Biochemist: What surface does this minibinder cover?

Structural biologist: A mostly helical patch on a bacterial SCP2 domain-containing protein, where tryptophan, methionine and valine side chains lie among several arginines. The binder lays its second and third helices across it. All structures and binding effects here are computed predictions, not experimental measurements.

Biochemist: The target's sequence is: MMETFVSRLPAVVNNDPEFANVARFFSADILLECGAKQWLVHVRDGRVAGALGAPRFDTPWDFALRAPEDVWERFTRTLPPPLFTDIWALRMRVPEFRWEGNTLLAVRHARAVARMLELLRTCREQSDGRD

The starting binder's sequence is: MGYEEKIAKIYRQLINELEEDDGNEDFANDLKIVYNIFKEDDDPSDDDIELLLQMMEVAIDYLIEKYGDEFDELKKELKKLR

A model of the two together, with the target as the first chain:
């Protein structure tokens, strides 16, 4: 499920004017982890240059966003449950949702990180065949 | 009438409470980073201010849930800023 969302992420993010605005100076290699599966998302100057599955364990990254599959599933619903609509509520109240590594970089660009994660909902909606 | 001063007063009380509460170091550090960006910005956007207020409200809601209505007044003060 998350595989499909991440495969759509470059196109969805790169066509989003809000992300282009808030992320114009944001560059990072981001590890996304859903359960036992991982992707490396390359962001360069407000665009996703690539999203690669199953990176080698020694591939460098700037920061990681890690959670079990059920956390990502709840967050990406059209109507998420309480605590799962707001990424900051998720960050504070859901201990299985973890930000690791250069979290200063992530928080300095918090609007860009938040928008990218919200756009996973758009990726899910497109996978479900919804507008 | 210090809008920035009102934010600062709420922020200081909130950080003090979070630092005394186990398990909030990561969020408290995140909030500090966002507040310092706001404080040092000569002309913060409405969206930057909204981010800070949203994070503060998340933390206040947590304190109300855990410690009860003694933090209701802090939430009322934050809502006046929105």
């Amino acid at each position: 499920m998350m595989e499909t969302f991440v495969s759509r992420l470059p196109a969805v993010v790169n066509n989003d004017p809000e992300f282009a605005n808030v992320a114009r100076f944001f560059s990072a290699d981001i590890l996304l982890e859903c359960g036992a599966k991982q992707w490396l998302v390359h962001v360069r100057d407000g665009r996703v240059a690539g999203a690669l599955g199953a990176p080698r364990f020694d591939t460098p990254w700037d920061f990681a966003l890690r959670a079990p599959e059920d956390v990502w599933e709840r967050f990406t619903r059209t109507l998420p449950p309480p605590l799962f609509t707001d990424i900051w509520a998720l960050r504070m109240r859901v201990p299985e949702f973890r930000w690791e590594g250069n979290t200063l970089l992530a928080v300095r660009h918090a609007r860009a990180v938040a928008r990218m994660l919200e756009l996973l909902r758009t990726c899910r909606e497109q996978s479900d065949g919804r507008d | 009438m210090g809008y920035e001063e009102k934010i600062a007063k709420i922020y200081r009380q909130l950080i003090n409470e979070l630092e005394e509460d186990d398990g909030n170091e990561d969020f408290a550090n995140d909030l500090k980073i966002v507040y310092n960006i706001f404080k040092e910005d000569d002309d913060p956007s409405d969206d930057d201010i909204e981010l800070l207020l949203q994070m503060m409200e998340v933390a206040i809601d947590y304190l109300i849930e855990k410690y009860g209505d003694e933090f209701d007044e802090l939430k009322k003060e934050l809502k006046k800023l929105r």

Each candidate is compared with the baseline, the best design so far. What does Leu51→Asn do, in the binder's third helix?

Structural biologist: It ranks higher and becomes the baseline. Leucine packs against the target's Trp88 and Arg111. Asparagine keeps both contacts and adds a hydrogen bond to Trp88, which suggests that a small polar group suits this spot.

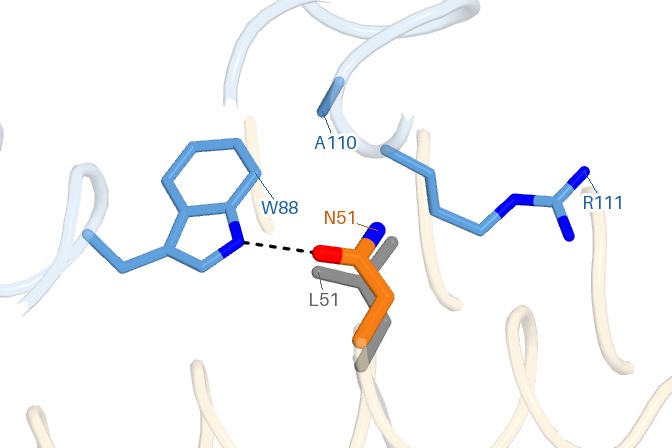
Leu51→Asn near the target's Trp88, Ala110 and Arg111, with the old side chain gray, the new one orange and target residues blue. Here and below, any dashes link polar atoms that lie close in one sampled model; the discussion ignores those that don't recur across predictions.

Biochemist: What about Phe27→Met, in the second helix?

Structural biologist: That candidate ranks far lower. Phenylalanine rests against the target's Trp88 and Met92, whereas methionine yields no reliable model of the complex. A flexible chain is probably a poor substitute for a broad, rigid ring.

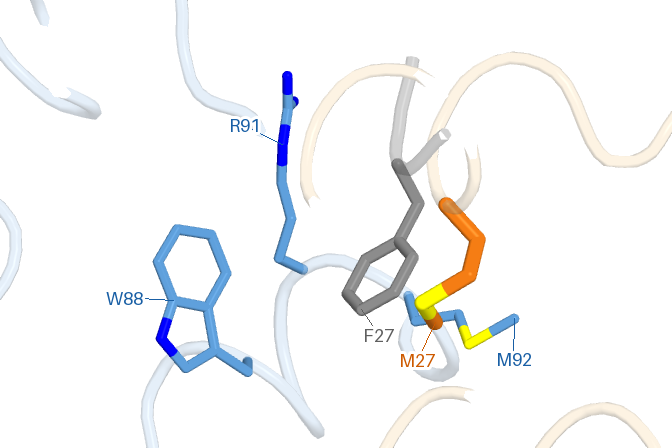
Phe27→Met laid onto the baseline's pose, beside the target's Trp88, Arg91 and Met92.

Biochemist: And Tyr62→Leu, in the third helix?

Structural biologist: It is expected to be a much weaker binder. Like tyrosine, leucine touches the target's Met92 and Arg93, and it adds Ala89. Other contacts shift, however: some form, while the binder's Asn51, Gln54 and Val58 lose their packing on Trp88, Asp86 and Met92, respectively. The aromatic ring may help seat the whole helix.

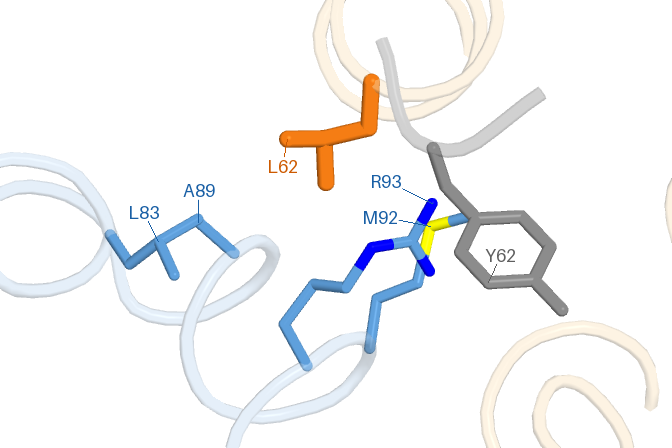
Tyr62→Leu with the target's Leu83, Ala89, Met92 and Arg93.

Biochemist: How does Met55→Val fare in the same helix?

Structural biologist: It underperforms badly in silico. Methionine lies against the target's Trp88, and with valine the binder's placement becomes uncertain. Valine is shorter and less favorable in helices, so it may fail to reach the ring or may unsettle the helix.

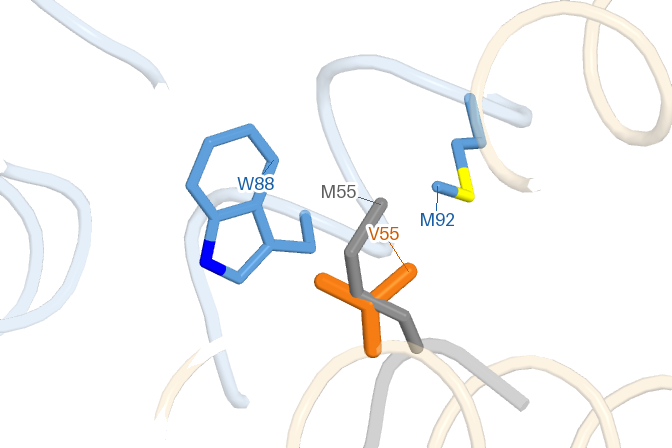
Met55→Val near the target's Trp88 and Met92.

Biochemist: Back in the second helix, what happens with Asp30→Glu?

Structural biologist: The ranking falls sharply. Aspartate forms a salt bridge with the target's Arg91 and touches Trp88 and Val107. Glutamate keeps the bridge and Val107 but leaves Trp88, and the binder's Ala59 loses Met92. The charge is unchanged, so the extra length may be the problem, though these small differences hardly explain such a drop.

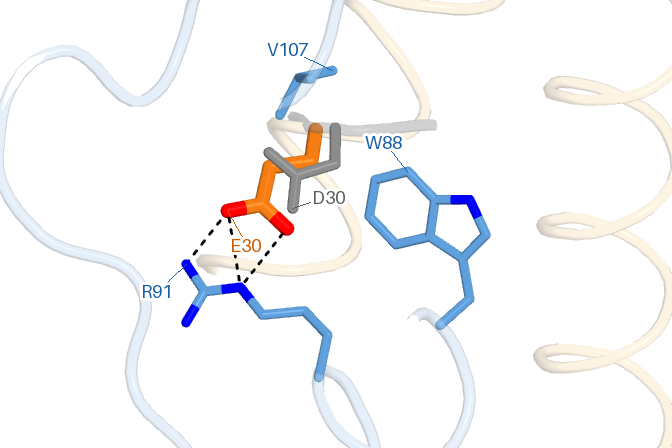
Asp30→Glu with the target's Trp88, Arg91 and Val107.

Biochemist: And Asp30→Trp?

Structural biologist: This ranks far below the baseline too, and no dependable binding arrangement emerges. Tryptophan cannot form a salt bridge with the target's Arg91, and it is probably too bulky for the space aspartate occupies.

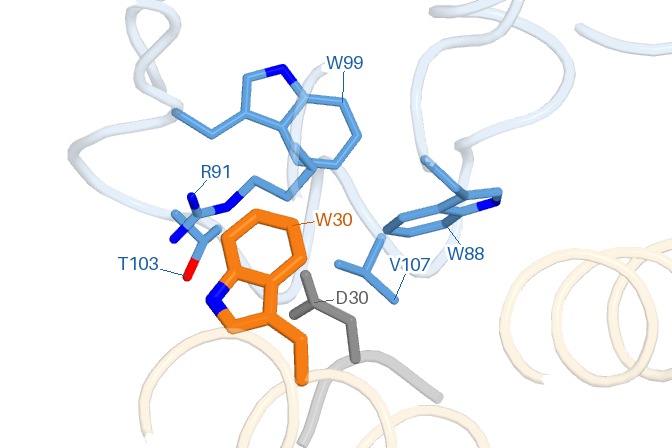
Asp30→Trp among the target's Trp88, Arg91, Trp99, Thr103 and Val107.

Biochemist: What does Val58→Leu do in the third helix?

Structural biologist: We expect a far weaker binder. Valine nestles against the target's Trp88, Ala89 and Met92, but the leucine candidate has no convincing fit to the target. Both residues are hydrophobic, so I infer that there is little room for a longer side chain.

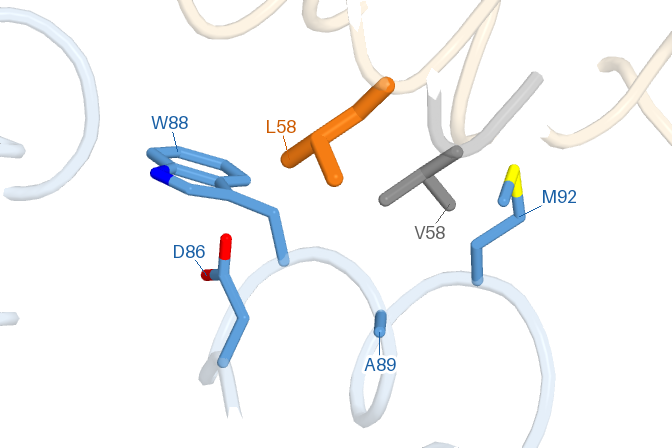
Val58→Leu beside the target's Asp86, Trp88, Ala89 and Met92.

Biochemist: One turn away, how about Gln54→Glu?

Structural biologist: It ranks much lower. Glutamine hydrogen-bonds to the target's Asp86 and packs against that residue and Trp88. Glutamate gives up all of this for a salt bridge with Arg111, and the binder's Ala59 loses Met92. Trading a hydrogen-bond donor for a negative charge near Asp86 probably costs more than the bridge returns.

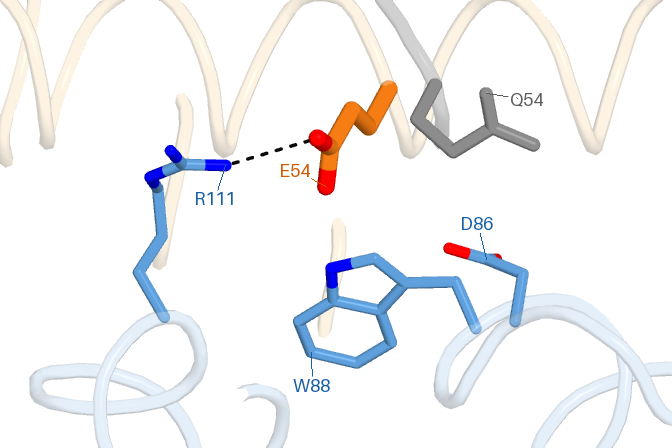
Gln54→Glu with the target's Asp86, Trp88 and Arg111.

Biochemist: What comes of Phe27→Ile?

Structural biologist: In silico it underperforms by a wide margin. As with methionine, the complex cannot be modelled reliably. Hydrophobicity alone seems insufficient against the target's Trp88 and Met92, where the ring's size and flat shape probably matter.

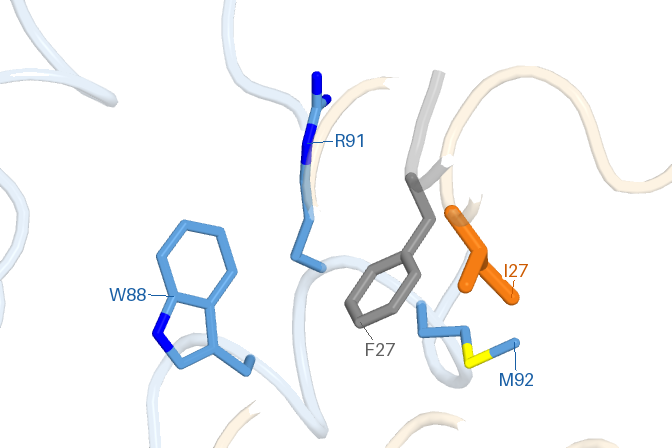
Phe27→Ile laid onto the baseline's pose, beside the target's Trp88, Arg91 and Met92.

Biochemist: And Gln54→Tyr?

Structural biologist: This candidate is expected to be a stronger binder, and it becomes the baseline, with Asn51 carried along. Tyrosine keeps the hydrogen bond to the target's Asp86 and the packing on Trp88, and it also reaches Ala110, Arg111 and Ala114. It seems to offer glutamine's ability to donate a hydrogen bond along with a broader packing surface.

The surroundings adjust too. The binder's Asp26 gains a salt bridge with the target's Arg91, and its Asn24 meets Met92. Meanwhile its Ile33 leaves Leu104, and Asn51 loses both its packing and its hydrogen bond with Trp88.

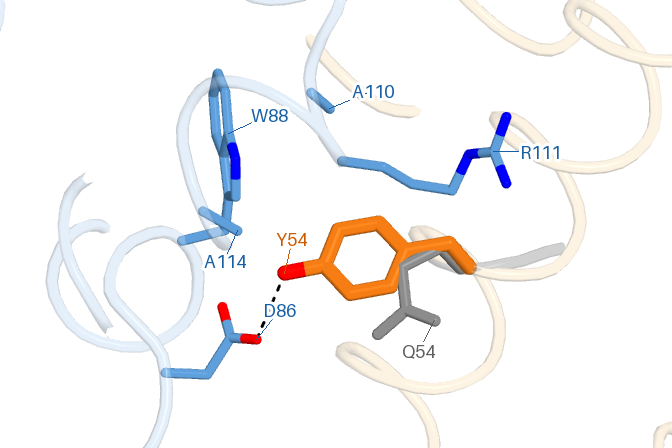
Gln54→Tyr with the earlier binder laid onto the new pose, showing the target's Asp86, Trp88, Ala110, Arg111 and Ala114.

Biochemist: On that baseline, what does Asp30→Thr do?

Structural biologist: It ranks far lower. Threonine still touches the target's Val107, but offers Arg91 only a hydrogen bond in place of the salt bridge and packing. The binder's Asp26 also loses Arg91, and its Asn24 loses Met92, though Val58 picks up Asp86. The charge at position 30 may help hold this whole stretch in place.

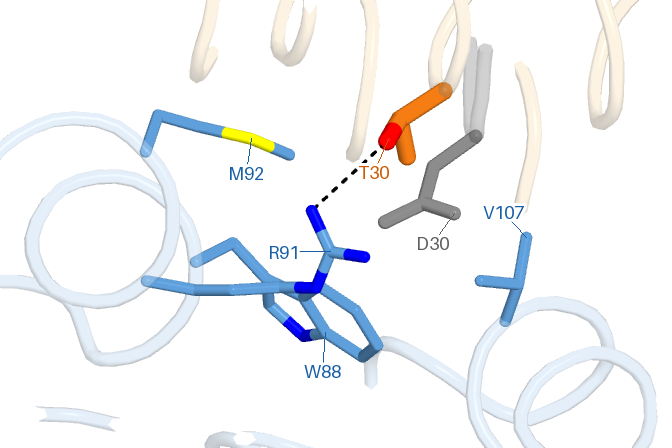
Asp30→Thr near the target's Trp88, Arg91, Met92 and Val107.

Biochemist: Nearby in the second helix, what about Asp26→Arg?

Structural biologist: It underperforms in silico. The salt bridge with the target's Arg91 gives way to two positive charges close together. The new arginine still packs there and hydrogen-bonds to the backbone of Arg91, Val94 and Phe97, while the binder's Asp48 pairs with Arg108. Those gains apparently compensate only in part.

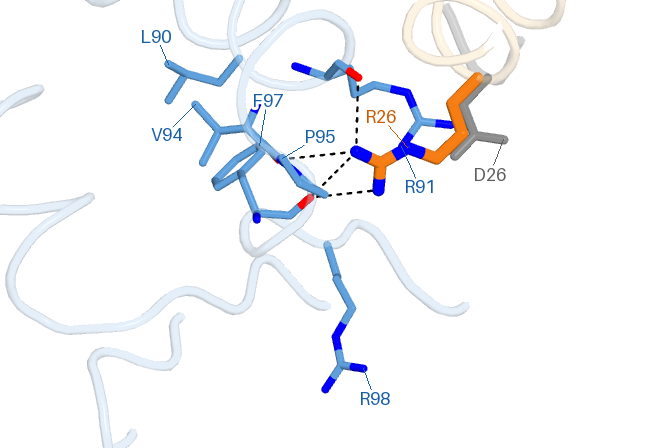
Asp26→Arg with the target's Arg91, Val94, Phe97 and their neighbors.

Biochemist: How does Asp30→Glu fare with Tyr54 in place?

Structural biologist: It ranks lower, though less drastically than before. Glutamate keeps all of aspartate's contacts with the target's Arg91 and Val107 and even adds Trp88, so the contacts don't explain the result. Perhaps the shorter aspartate holds its charge in position with less strain.

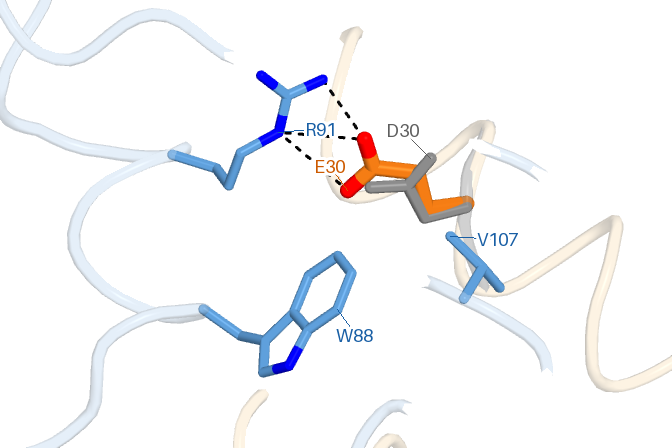
Asp30→Glu in the Tyr54 design, with the target's Trp88, Arg91 and Val107.

Biochemist: A turn further along, what does Val34→Tyr do?

Structural biologist: The prediction is for a much weaker binder. Valine only grazes the target's Val107, and with tyrosine the binder finds no trustworthy position. A large ring may crowd the interface or disturb the binder's own fold.

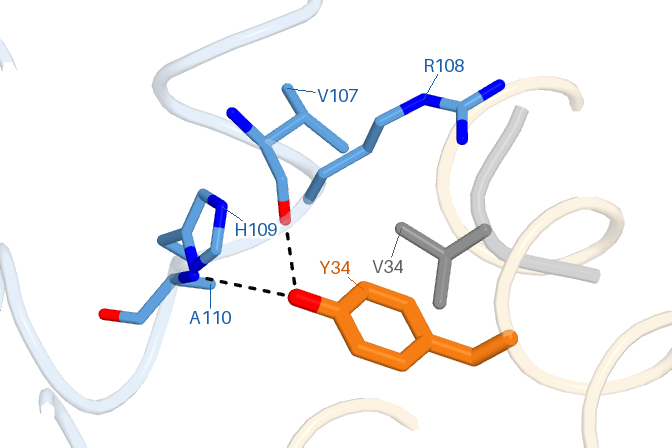
Val34→Tyr beside the target's Val107, Arg108, His109 and Ala110.

Biochemist: And Asp26→Ile?

Structural biologist: It ranks well below the baseline, a large drop. Isoleucine packs on the target's Arg91 but cannot form the salt bridge. The binder's Phe27 and Val58 both lose Trp88, and Val58 also loses Ala89, while its Asp47 and Asp48 gain Phe25 and Arg108. Without a polar partner for Arg91 here, the binder seems to shift off its hydrophobic footing.

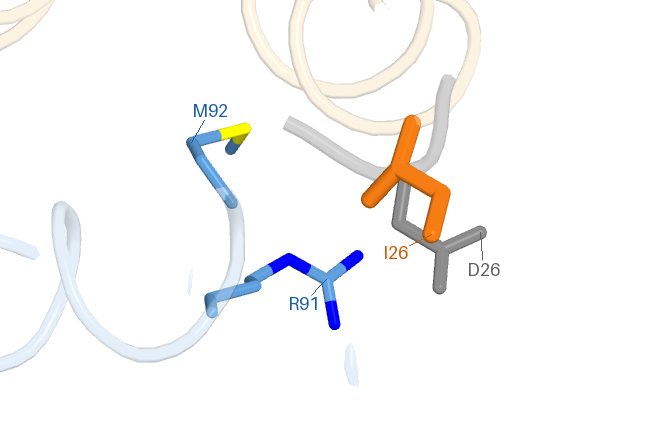
Asp26→Ile near the target's Arg91 and Met92.

Biochemist: What happens with Glu50→Val, in the third helix?

Structural biologist: It is expected to be a weaker binder. Glutamate just brushes the target's Arg111, and valine makes no consistent contact. The binder's Asp47 loses its salt bridge with Arg111, and Asp30 its packing on Arg91. Glutamate may contribute through longer-range attraction or by favoring the helix.

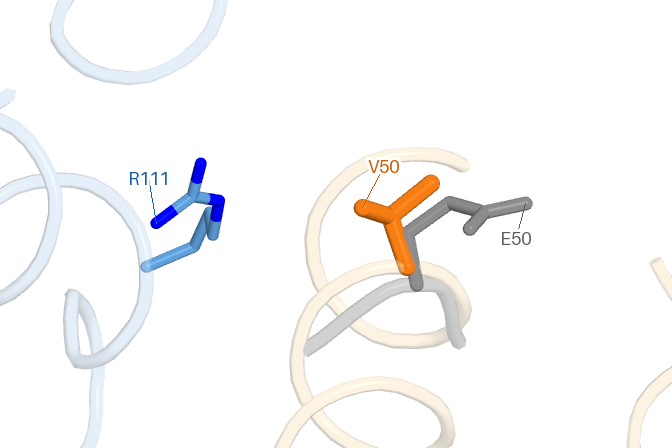
Glu50→Val beside the target's Arg111.

Biochemist: And Phe27→Met with Tyr54 in place?

Structural biologist: It again underperforms heavily in silico. This time methionine is seen touching the target's Met92, but it misses Trp88. The binder's Asp26 trades Arg91 for Met92, its Asn24 loses Met92, and its Asp47 picks up Phe25. This supports the idea that the ring anchors the second helix.

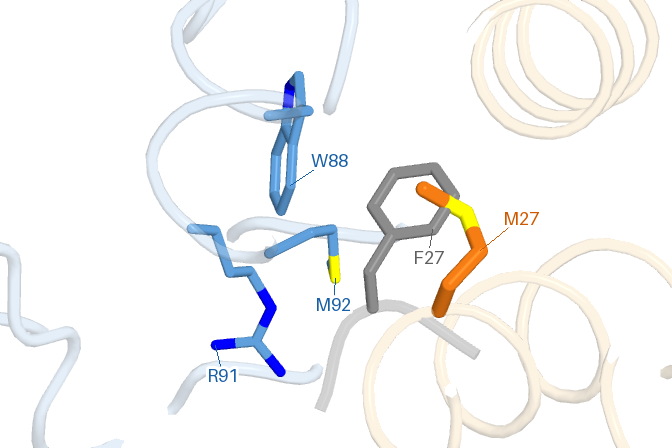
Phe27→Met in the Tyr54 design, with the target's Trp88, Arg91 and Met92.

Biochemist: Which design comes out best overall?

Structural biologist: The one carrying Leu51→Asn and Gln54→Tyr. It ranks far higher than the starting design, and its interface is predicted with confidence. Its sequence is: MGYEEKIAKIYRQLINELEEDDGNEDFANDLKIVYNIFKEDDDPSDDDIENLLYMMEVAIDYLIEKYGDEFDELKKELKKLR

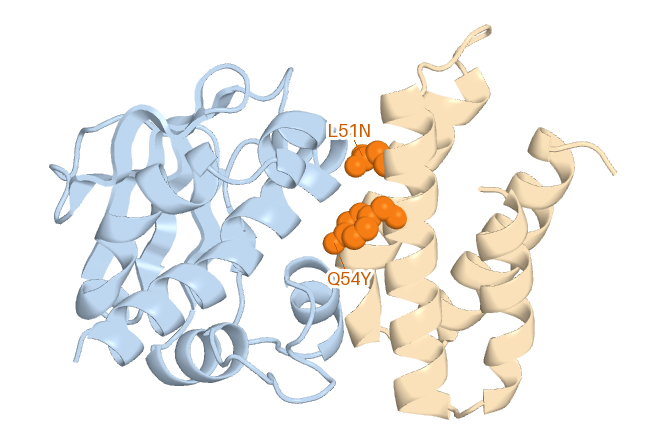
The whole final complex, with the target pale blue, the binder pale orange and the side chains that differ from the start as orange spheres.

Biochemist: So what does this target want from a binder?

Structural biologist: The predictions favor a closely fitted hydrophobic center over the target's Trp88, Ala89 and Met92. On the binder, that means aromatic rings at 27 and 62, a long methionine at 55 and a compact valine at 58.

Around that center, they favor aspartates at binder positions 26 and 30 to pair with the target's Arg91, and acidic residues at 47 and 50 near Arg111. Position 54 does best with tyrosine, which hydrogen-bonds to Asp86 while packing broadly. Position 51 favors asparagine, which in the final model hydrogen-bonds to the target's backbone at Val107, Arg108, Ala110 and Arg111.

They argue against replacing the rings at 27 and 62 with aliphatic chains, shortening 55, enlarging 30, 34 or 58, removing the acids facing Arg91, or putting a negative charge beside Asp86. Even chemically conservative changes can rank far lower here, so shape appears to matter as much as charge or hydrophobicity.